Designing a nanobody against acyl carrier protein

The target is an acyl carrier protein from Enterobacterales, possibly a single domain of it.

Target sequence: MVDKIEARIFELVAPYNGRSWLTFKKPILTGDSSLNHTMKMDEQEAMDLLDEIFTEFHLEHDALDFSTYFPGSKTQSKPLTINMLIESAKAGRWLY

Starting nanobody: QVQLQESGGGLVQPGGSLTLSCAASGYDFSKYNHGWFRQAPGKENEGVAAIIASDGTATYADSVKGRFTISRDNAKDTVYLRMNSLKPEDTAIYYCASGNGPVFSPKGTVYWGQGTQVTVSS

Folding the sequences together gives this model.
């Protein structure tokens, strides 16, 4: 049986899945895929997508520390995975 | 006001050569990645070649490696695709595209040309 929340989050994410300039391929998205490392979304795209998801699932927008995942400088960043979004949507609050 | 205009397409015999040009305007050309994509009848749009803005690295689809060469002229805001050893399988509409992000995103700022037809037939 398909999880409705999971399916909806993949629907919202899919339009942001882009092709690599190096390989010309889109990654195949799973729950382990991340917005910042797998999909390599730019900051504005990521903010737009997160706003859409947080609005739809009534999550507090300030609960997510954006700089943890998109720190602006080229340093390590925590992956922002699709599973994190799914689990938080199911919980009704940002879990991470 | 962004414009990408392809030229150089046409009909050519198998084994022949063509050079495509894409004249760009309306943005800072040297800061954008540029690429060539193609779509044959009944097939999905596929990437052919790209040149990376930051270091000029060229990348190619496996099907065209060794036969096609992408290059750019930052002074003329133009990207080129030199196509040698053309095969009937190369028949397609060829599109120029540009973007300034690390991926070619459907939701991101990506500019497309109108396309130029390349037909490889005896």
């Amino acid at each position: 049986m398909v999880d409705k929340i999971e399916a909806r989050i993949f629907e919202l994410v899919a339009p942001y899945n882009g092709r690599s300039w190096l390989t010309f391929k889109k990654p195949i998205l799973t729950g382990d895929s991340s917005l910042n490392h797998t999909m390599k979304m730019d900051e504005q795209e990521a903010m737009d997508l997160l706003d859409e998801i947080f609005t739809e699932f009534h999550l507090e927008h300030d609960a997510l520390d954006f700089s943890t995942y998109f720190p602006g400088s080229k340093t390590q960043s925590k992956p922002l995975t699709i599973n994190m979004l799914i689990e938080s949507a199911k919980a009704g609050r940002w879990l991470y | 006001q962004v414009q990408l205009q392809e030229s150089g397409g046409g009909l050519v015999q198998p084994g022949g050569s063509l050079t495509l040009s894409c004249a760009a305007s309306g943005y800072d050309f040297s800061k954008y990645n540029h690429g060539w994509f193609r779509q044959a009848p009944g097939k999905e749009n596929e990437g052919v070649a790209a040149i990376i803005a930051s270091d000029g690295t060229a990348t190619y689809a496996d099907s065209v490696k060794g036969r096609f060469t992408i290059s750019r002229d930052n002074a003329k805001d133009t990207v080129y695709l030199r196509m040698n050893s053309l095969k009937p399988e190369d028949t397609a509409i060829y599109y120029c595209a540009s973007g300034n992000g690390p991926v070619f995103s459907p939701k991101g700022t990506v500019y497309w040309g109108q396309g130029t037809q390349v037909t490889v037939s005896s």

The site combines a target loop, running through R19, W21, L22 and F24, with nearby helical residues such as Y16 and E45. The nanobody meets it mainly through CDR3, helped by CDR1, CDR2 and the framework. Numbering is sequential along each chain, without an antibody scheme.

All structures here are models, and every statement about binding is a prediction drawn from them, not a measurement. Each variant makes one replacement in the parent sequence, meaning the best binder so far.

1. What does V103T do in CDR3? Prediction: the effect is about neutral, and the parent sequence stays. Valine touches target G18 and K40, whereas the similarly shaped but polar threonine touches G18 and R19, trading one neighbour for another.

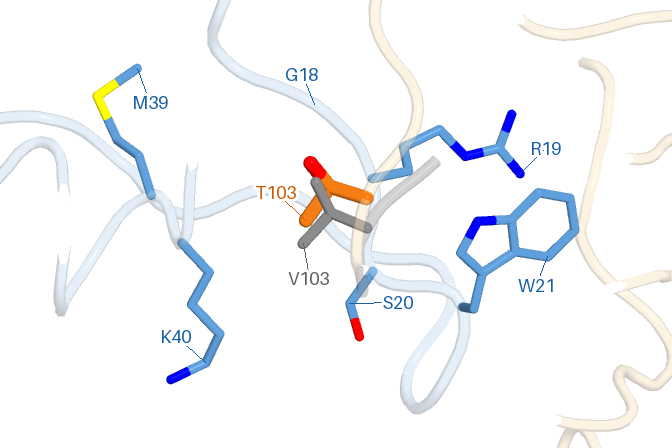
V103T near target G18, R19 and K40, with the old side chain gray, the new one orange and target residues blue. Here and below, any dashes link polar atoms that lie close in one sampled model; the text counts only contacts that most of the models share.

2. How does I52M fare in CDR2? Prediction: affinity stays much the same, so isoleucine remains. The flexible methionine keeps the contact with target L22 and also reaches W21, but the extra hydrophobic contact brings no evident benefit.

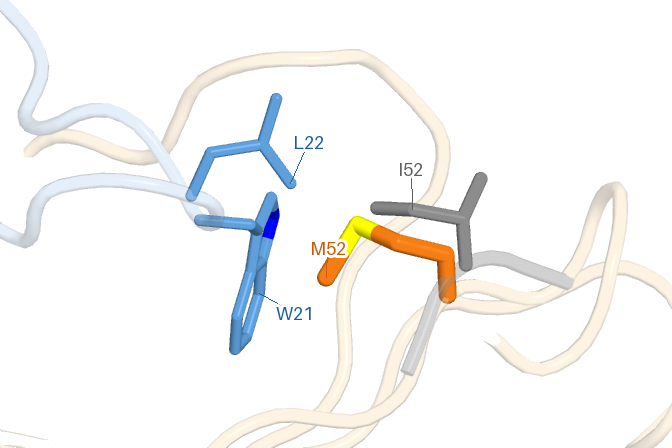
I52M beside target W21 and L22.

3. What follows from adding a methyl group to CDR3 with G99A? Prediction: the modelled interface holds roughly level, and glycine is kept. Alanine rests against target W21, which glycine only grazes. Meanwhile, binder N45 loses its backbone hydrogen bond to target R19, perhaps cancelling any gain.

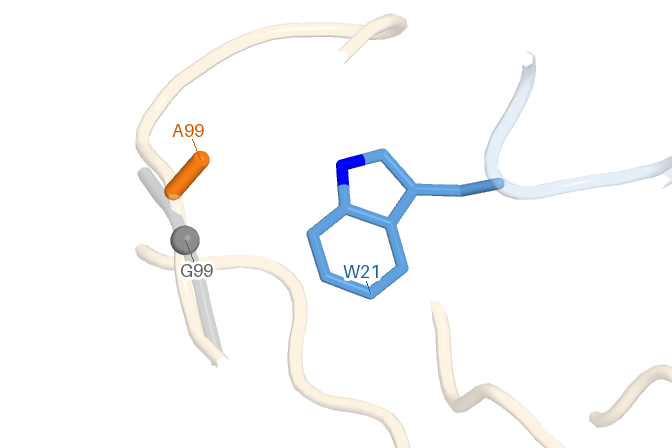
G99A next to target W21.

4. What happens when F104H changes an aromatic ring in CDR3? Prediction: affinity rises, and this variant becomes the parent sequence. Phenylalanine lies against target R19 and W21, with a backbone hydrogen bond to R19. Histidine instead meets Y16 and G18 and hydrogen-bonds to target E45, which phenylalanine's ring cannot do. Binder V103 takes over the backbone bond to R19, and binder P102 gains contacts with target G18 and M41. The benefit may come from this whole rearrangement.

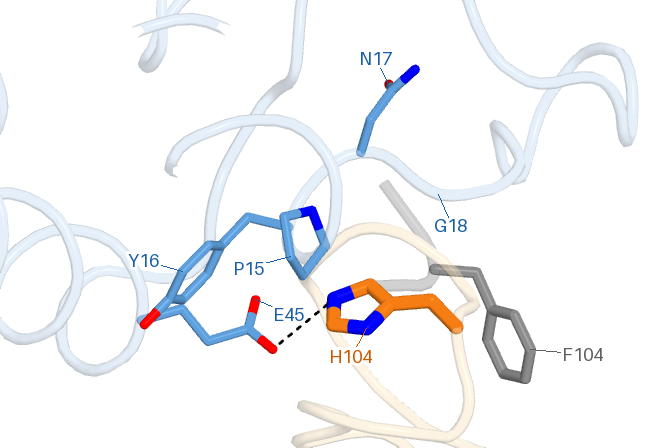
F104H with target Y16, G18 and E45, the old binder overlaid on the new pose.

5. How does the interface respond to T109R in CDR3? Prediction: the effect is positive, and arginine is carried forward. Threonine touches target D42 and E45. Arginine lies along Q44 and E45, makes a backbone hydrogen bond to E45 and forms a salt bridge with D48. A long, positive side chain plausibly suits this acidic helix, even though binder P102 loses contact with target K40 and M41.

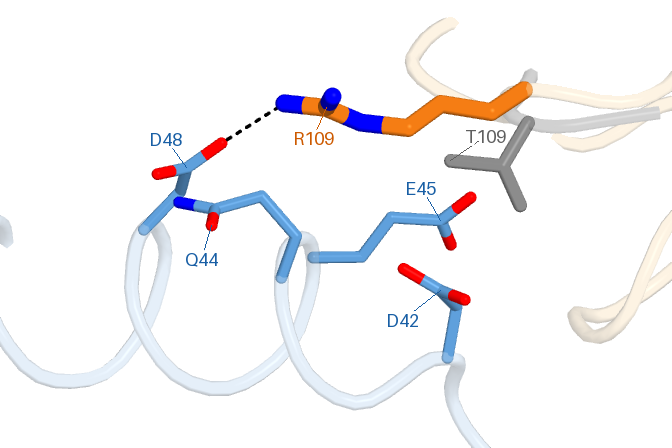
T109R among target D42, Q44, E45 and D48.

6. What about P102E, which puts an acid into CDR3? Prediction: affinity falls, so proline stays. Proline touches target G18, while glutamate forms a salt bridge with K40 and a backbone hydrogen bond with W21. However, the backbone bond to target R19 shifts from binder V103 to H104, V103 leaves target W21, and binder R109 loses its packing against target E45. Proline's rigidity may be worth more than the new bonds.

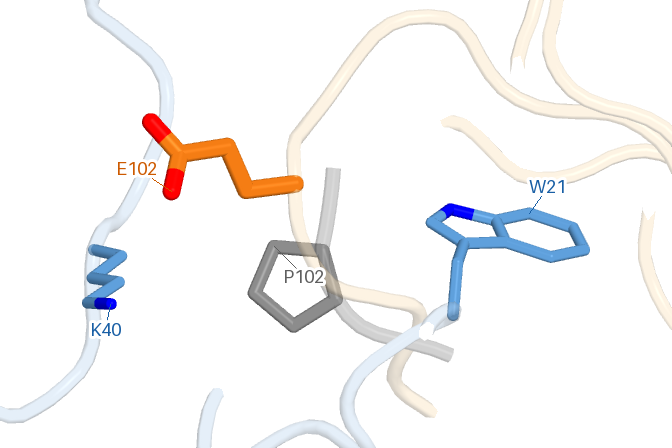
P102E with target W21 and K40, the old binder overlaid on the new pose.

7. What is the effect of G101D, one position earlier? Prediction: the modelled interface deteriorates sharply, and the variant is set aside. Aspartate keeps glycine's backbone hydrogen bond to target W21 but brings a negative charge close to target D42. Binder R109 also loses its salt bridge with target D48. Repulsion may contribute, as may the mere presence of a side chain.

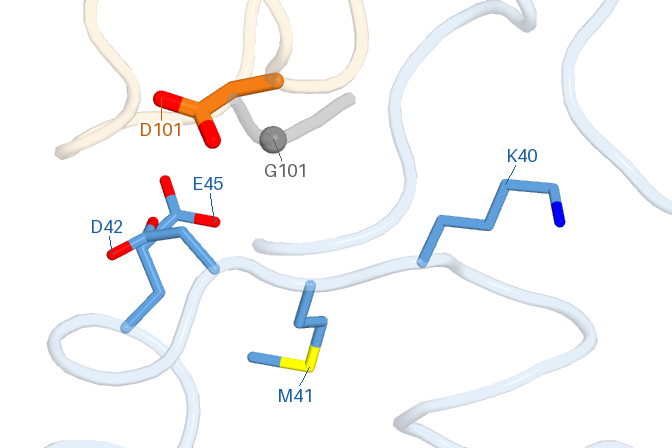
G101D near target D42 and E45.

8. How does the polar replacement I52Q perform in CDR2? Prediction: the modelled interface improves, and glutamine joins the parent sequence. Isoleucine by now touches both target W21 and L22, while glutamine touches only L22. The contacts do not explain the gain, though an amide may suit a partly exposed position.

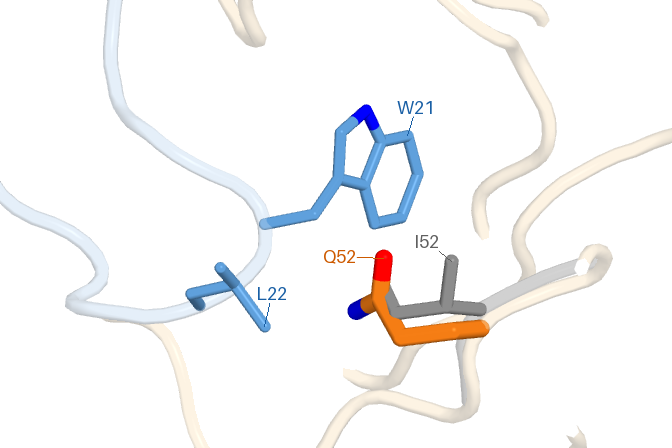
I52Q beside target W21 and L22.

9. What comes of S105T in CDR3? Prediction: the effect is negative, and serine is retained. Both residues sit against target Y16 and N17, so the contacts offer no explanation. Threonine's branching may be awkward for the loop.

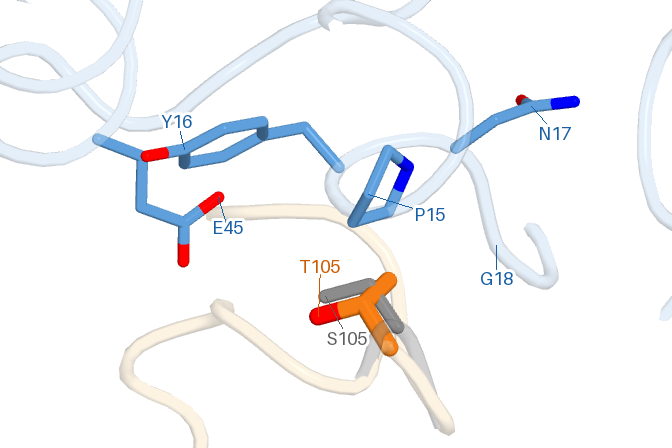
S105T against target Y16 and N17.

10. And what if S105G removes that side chain? Prediction: affinity drops, leaving the parent sequence as it is. Serine's contacts with target Y16 and N17 give way to a faint brush with P15, N17 and G18. Taken with the threonine result, this suggests a position suited to a small, unbranched side chain.

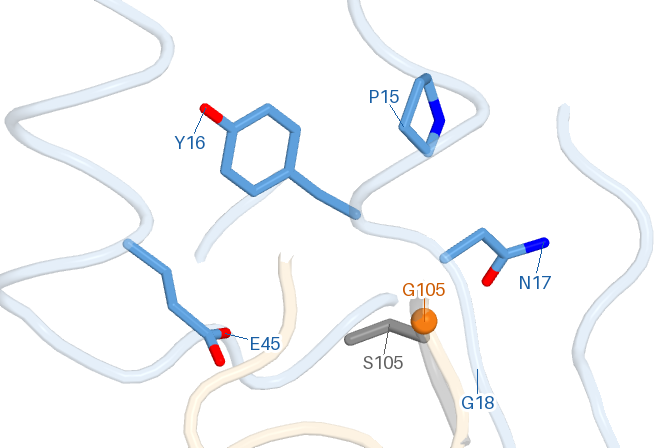
S105G near target P15, Y16, N17 and G18.

11. Back in the middle of CDR3, what does the uncharged G101S do? Prediction: the effect is strongly negative, and glycine stays. Serine keeps the backbone bond to target W21 and adds a hydrogen bond to target E45. Yet binder S105 loses target N17, and binder V110 loses target W21. Charge repulsion cannot account for this outcome.

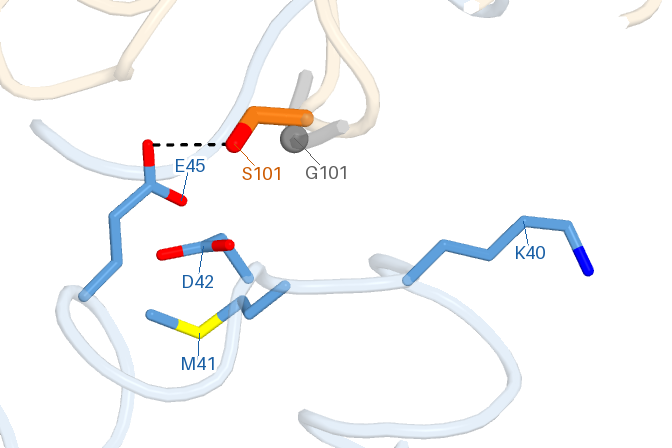
G101S with target D42 and E45.

12. How does a positive charge fare there, with G101K? Prediction: affinity falls steeply, so lysine is not adopted. It preserves the bond to target W21 and forms salt bridges with target D42 and E45. But binder S105 loses target Y16 and N17, and binder K107 loses its backbone bond to target P15. Since acidic, neutral and basic replacements all do badly, the loop probably depends on glycine's small size or backbone freedom.

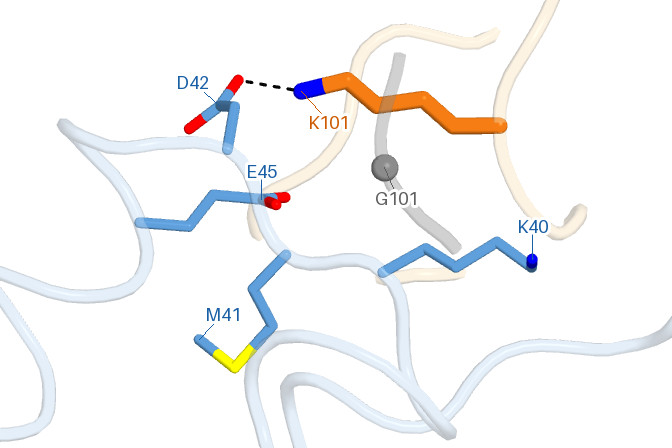
G101K with target D42 and E45.

13. What results from T59V in CDR2? Prediction: the modelled interface deteriorates, and threonine is kept. Threonine touches target L22 and hydrogen-bonds to the backbone of W21. Valine keeps L22 and adds F24, while binder Q52 gains target W21, but valine has no hydroxyl for the hydrogen bond. That bond seems to matter more than the added packing.

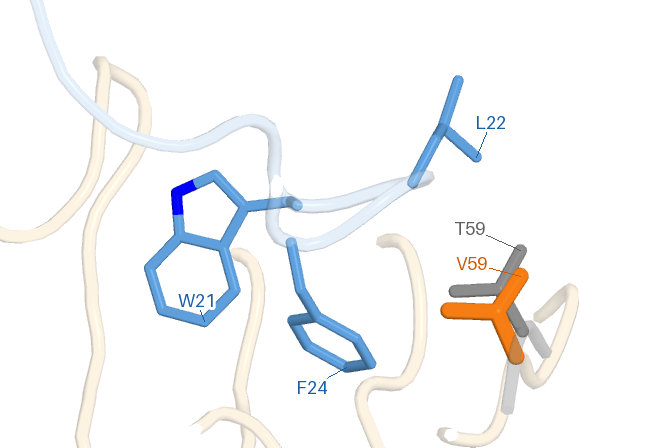
T59V beside target W21, L22 and F24.

14. What does the smaller side chain of N33S do in CDR1? Prediction: affinity falls a long way, and asparagine remains. Both residues touch target W21. The losses appear in CDR3, where S105 leaves target N17 and R109 gives up its packing against target E45 and its salt bridge with D48. Asparagine may help hold that loop in place.

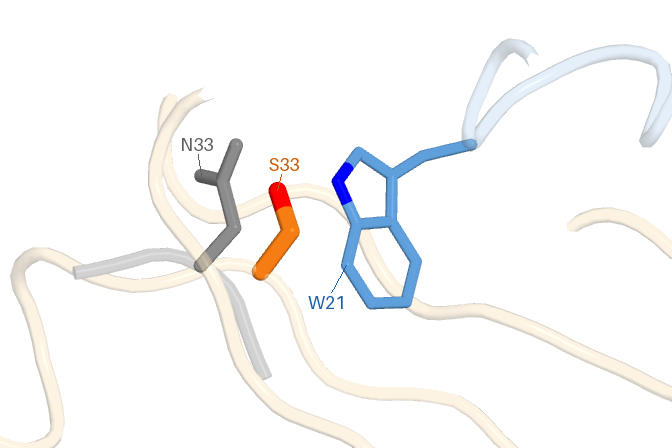
N33S next to target W21.

15. How about a larger side chain, with N33F? Prediction: the effect is heavily negative, and the parent sequence stands. Phenylalanine touches target L22 as well as W21. However, binder Q52 loses L22, binder T59 loses its bond to W21, and binder S105 loses target N17. With both smaller and larger residues faring poorly, asparagine's particular size and polarity appear to fit here.

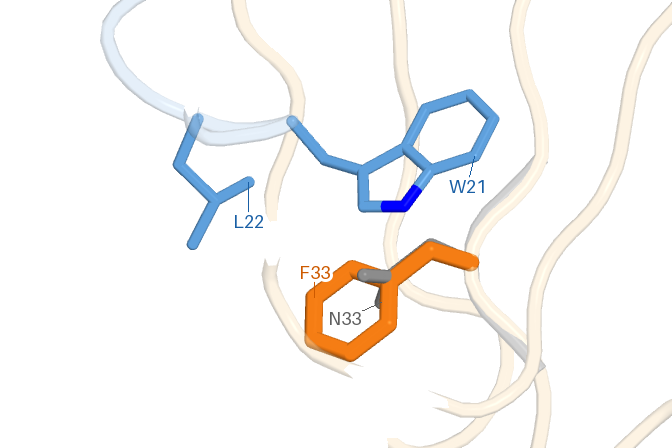
N33F with target W21 and L22, the old binder overlaid on the new pose.

16. What does V103T do in a parent sequence that now carries I52Q+F104H+T109R? Prediction: affinity rises, and threonine is adopted. It keeps valine's backbone bond to target R19 and contact with W21, but no longer packs against R19. Binder N45 loses a hydrogen bond to target R19, and binder S105 loses target N17, so the contacts leave the gain unexplained. The same replacement is neutral in variant 1, suggesting that its value depends on the surrounding residues.

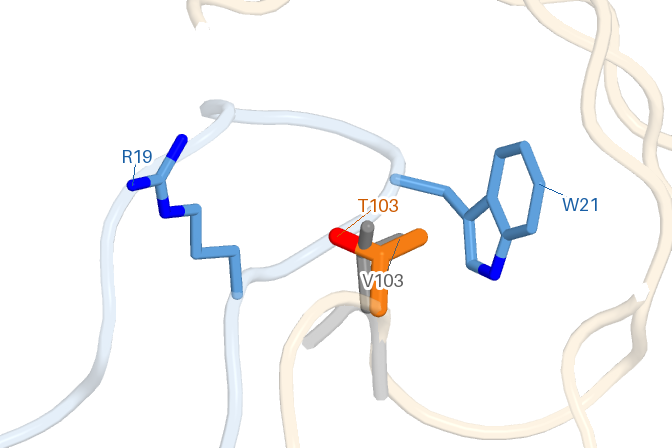
V103T beside target R19 and W21.

The best design overall carries I52Q+V103T+F104H+T109R. Its interface is modelled with confidence, and its predicted binding is far better than that of the starting nanobody.

Final sequence: QVQLQESGGGLVQPGGSLTLSCAASGYDFSKYNHGWFRQAPGKENEGVAAIQASDGTATYADSVKGRFTISRDNAKDTVYLRMNSLKPEDTAIYYCASGNGPTHSPKGRVYWGQGTQVTVSS

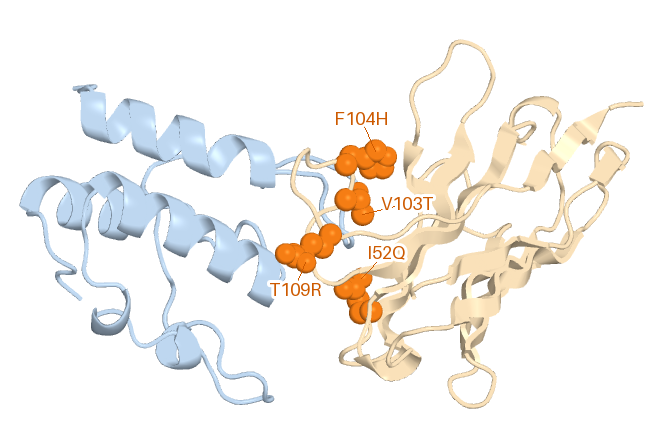
The whole final complex, with the target pale blue, the binder pale orange and the side chains that differ from the start as orange spheres.

What does this target want from a binder? The predictions favor surrounding target W21 with binder N33, F37, A50, T103 and V110, while G101 and the T59 hydroxyl hydrogen-bond to it. Binder N45 and T103 hold target R19 through backbone bonds, and histidine is preferred to phenylalanine at binder position 104, which ends up against R19. Positive side chains suit the target's acidic helical residues, with binder R109 pairing with D48 and binder K107 with E52. The models also favor a polar glutamine at binder position 52, a rigid proline at 102 and a small serine at 105.

They argue against giving binder position 101 a side chain, shrinking or enlarging N33, and removing the T59 hydroxyl. A new salt bridge or hydrophobic contact is not expected to help if it unsettles the contacts around it.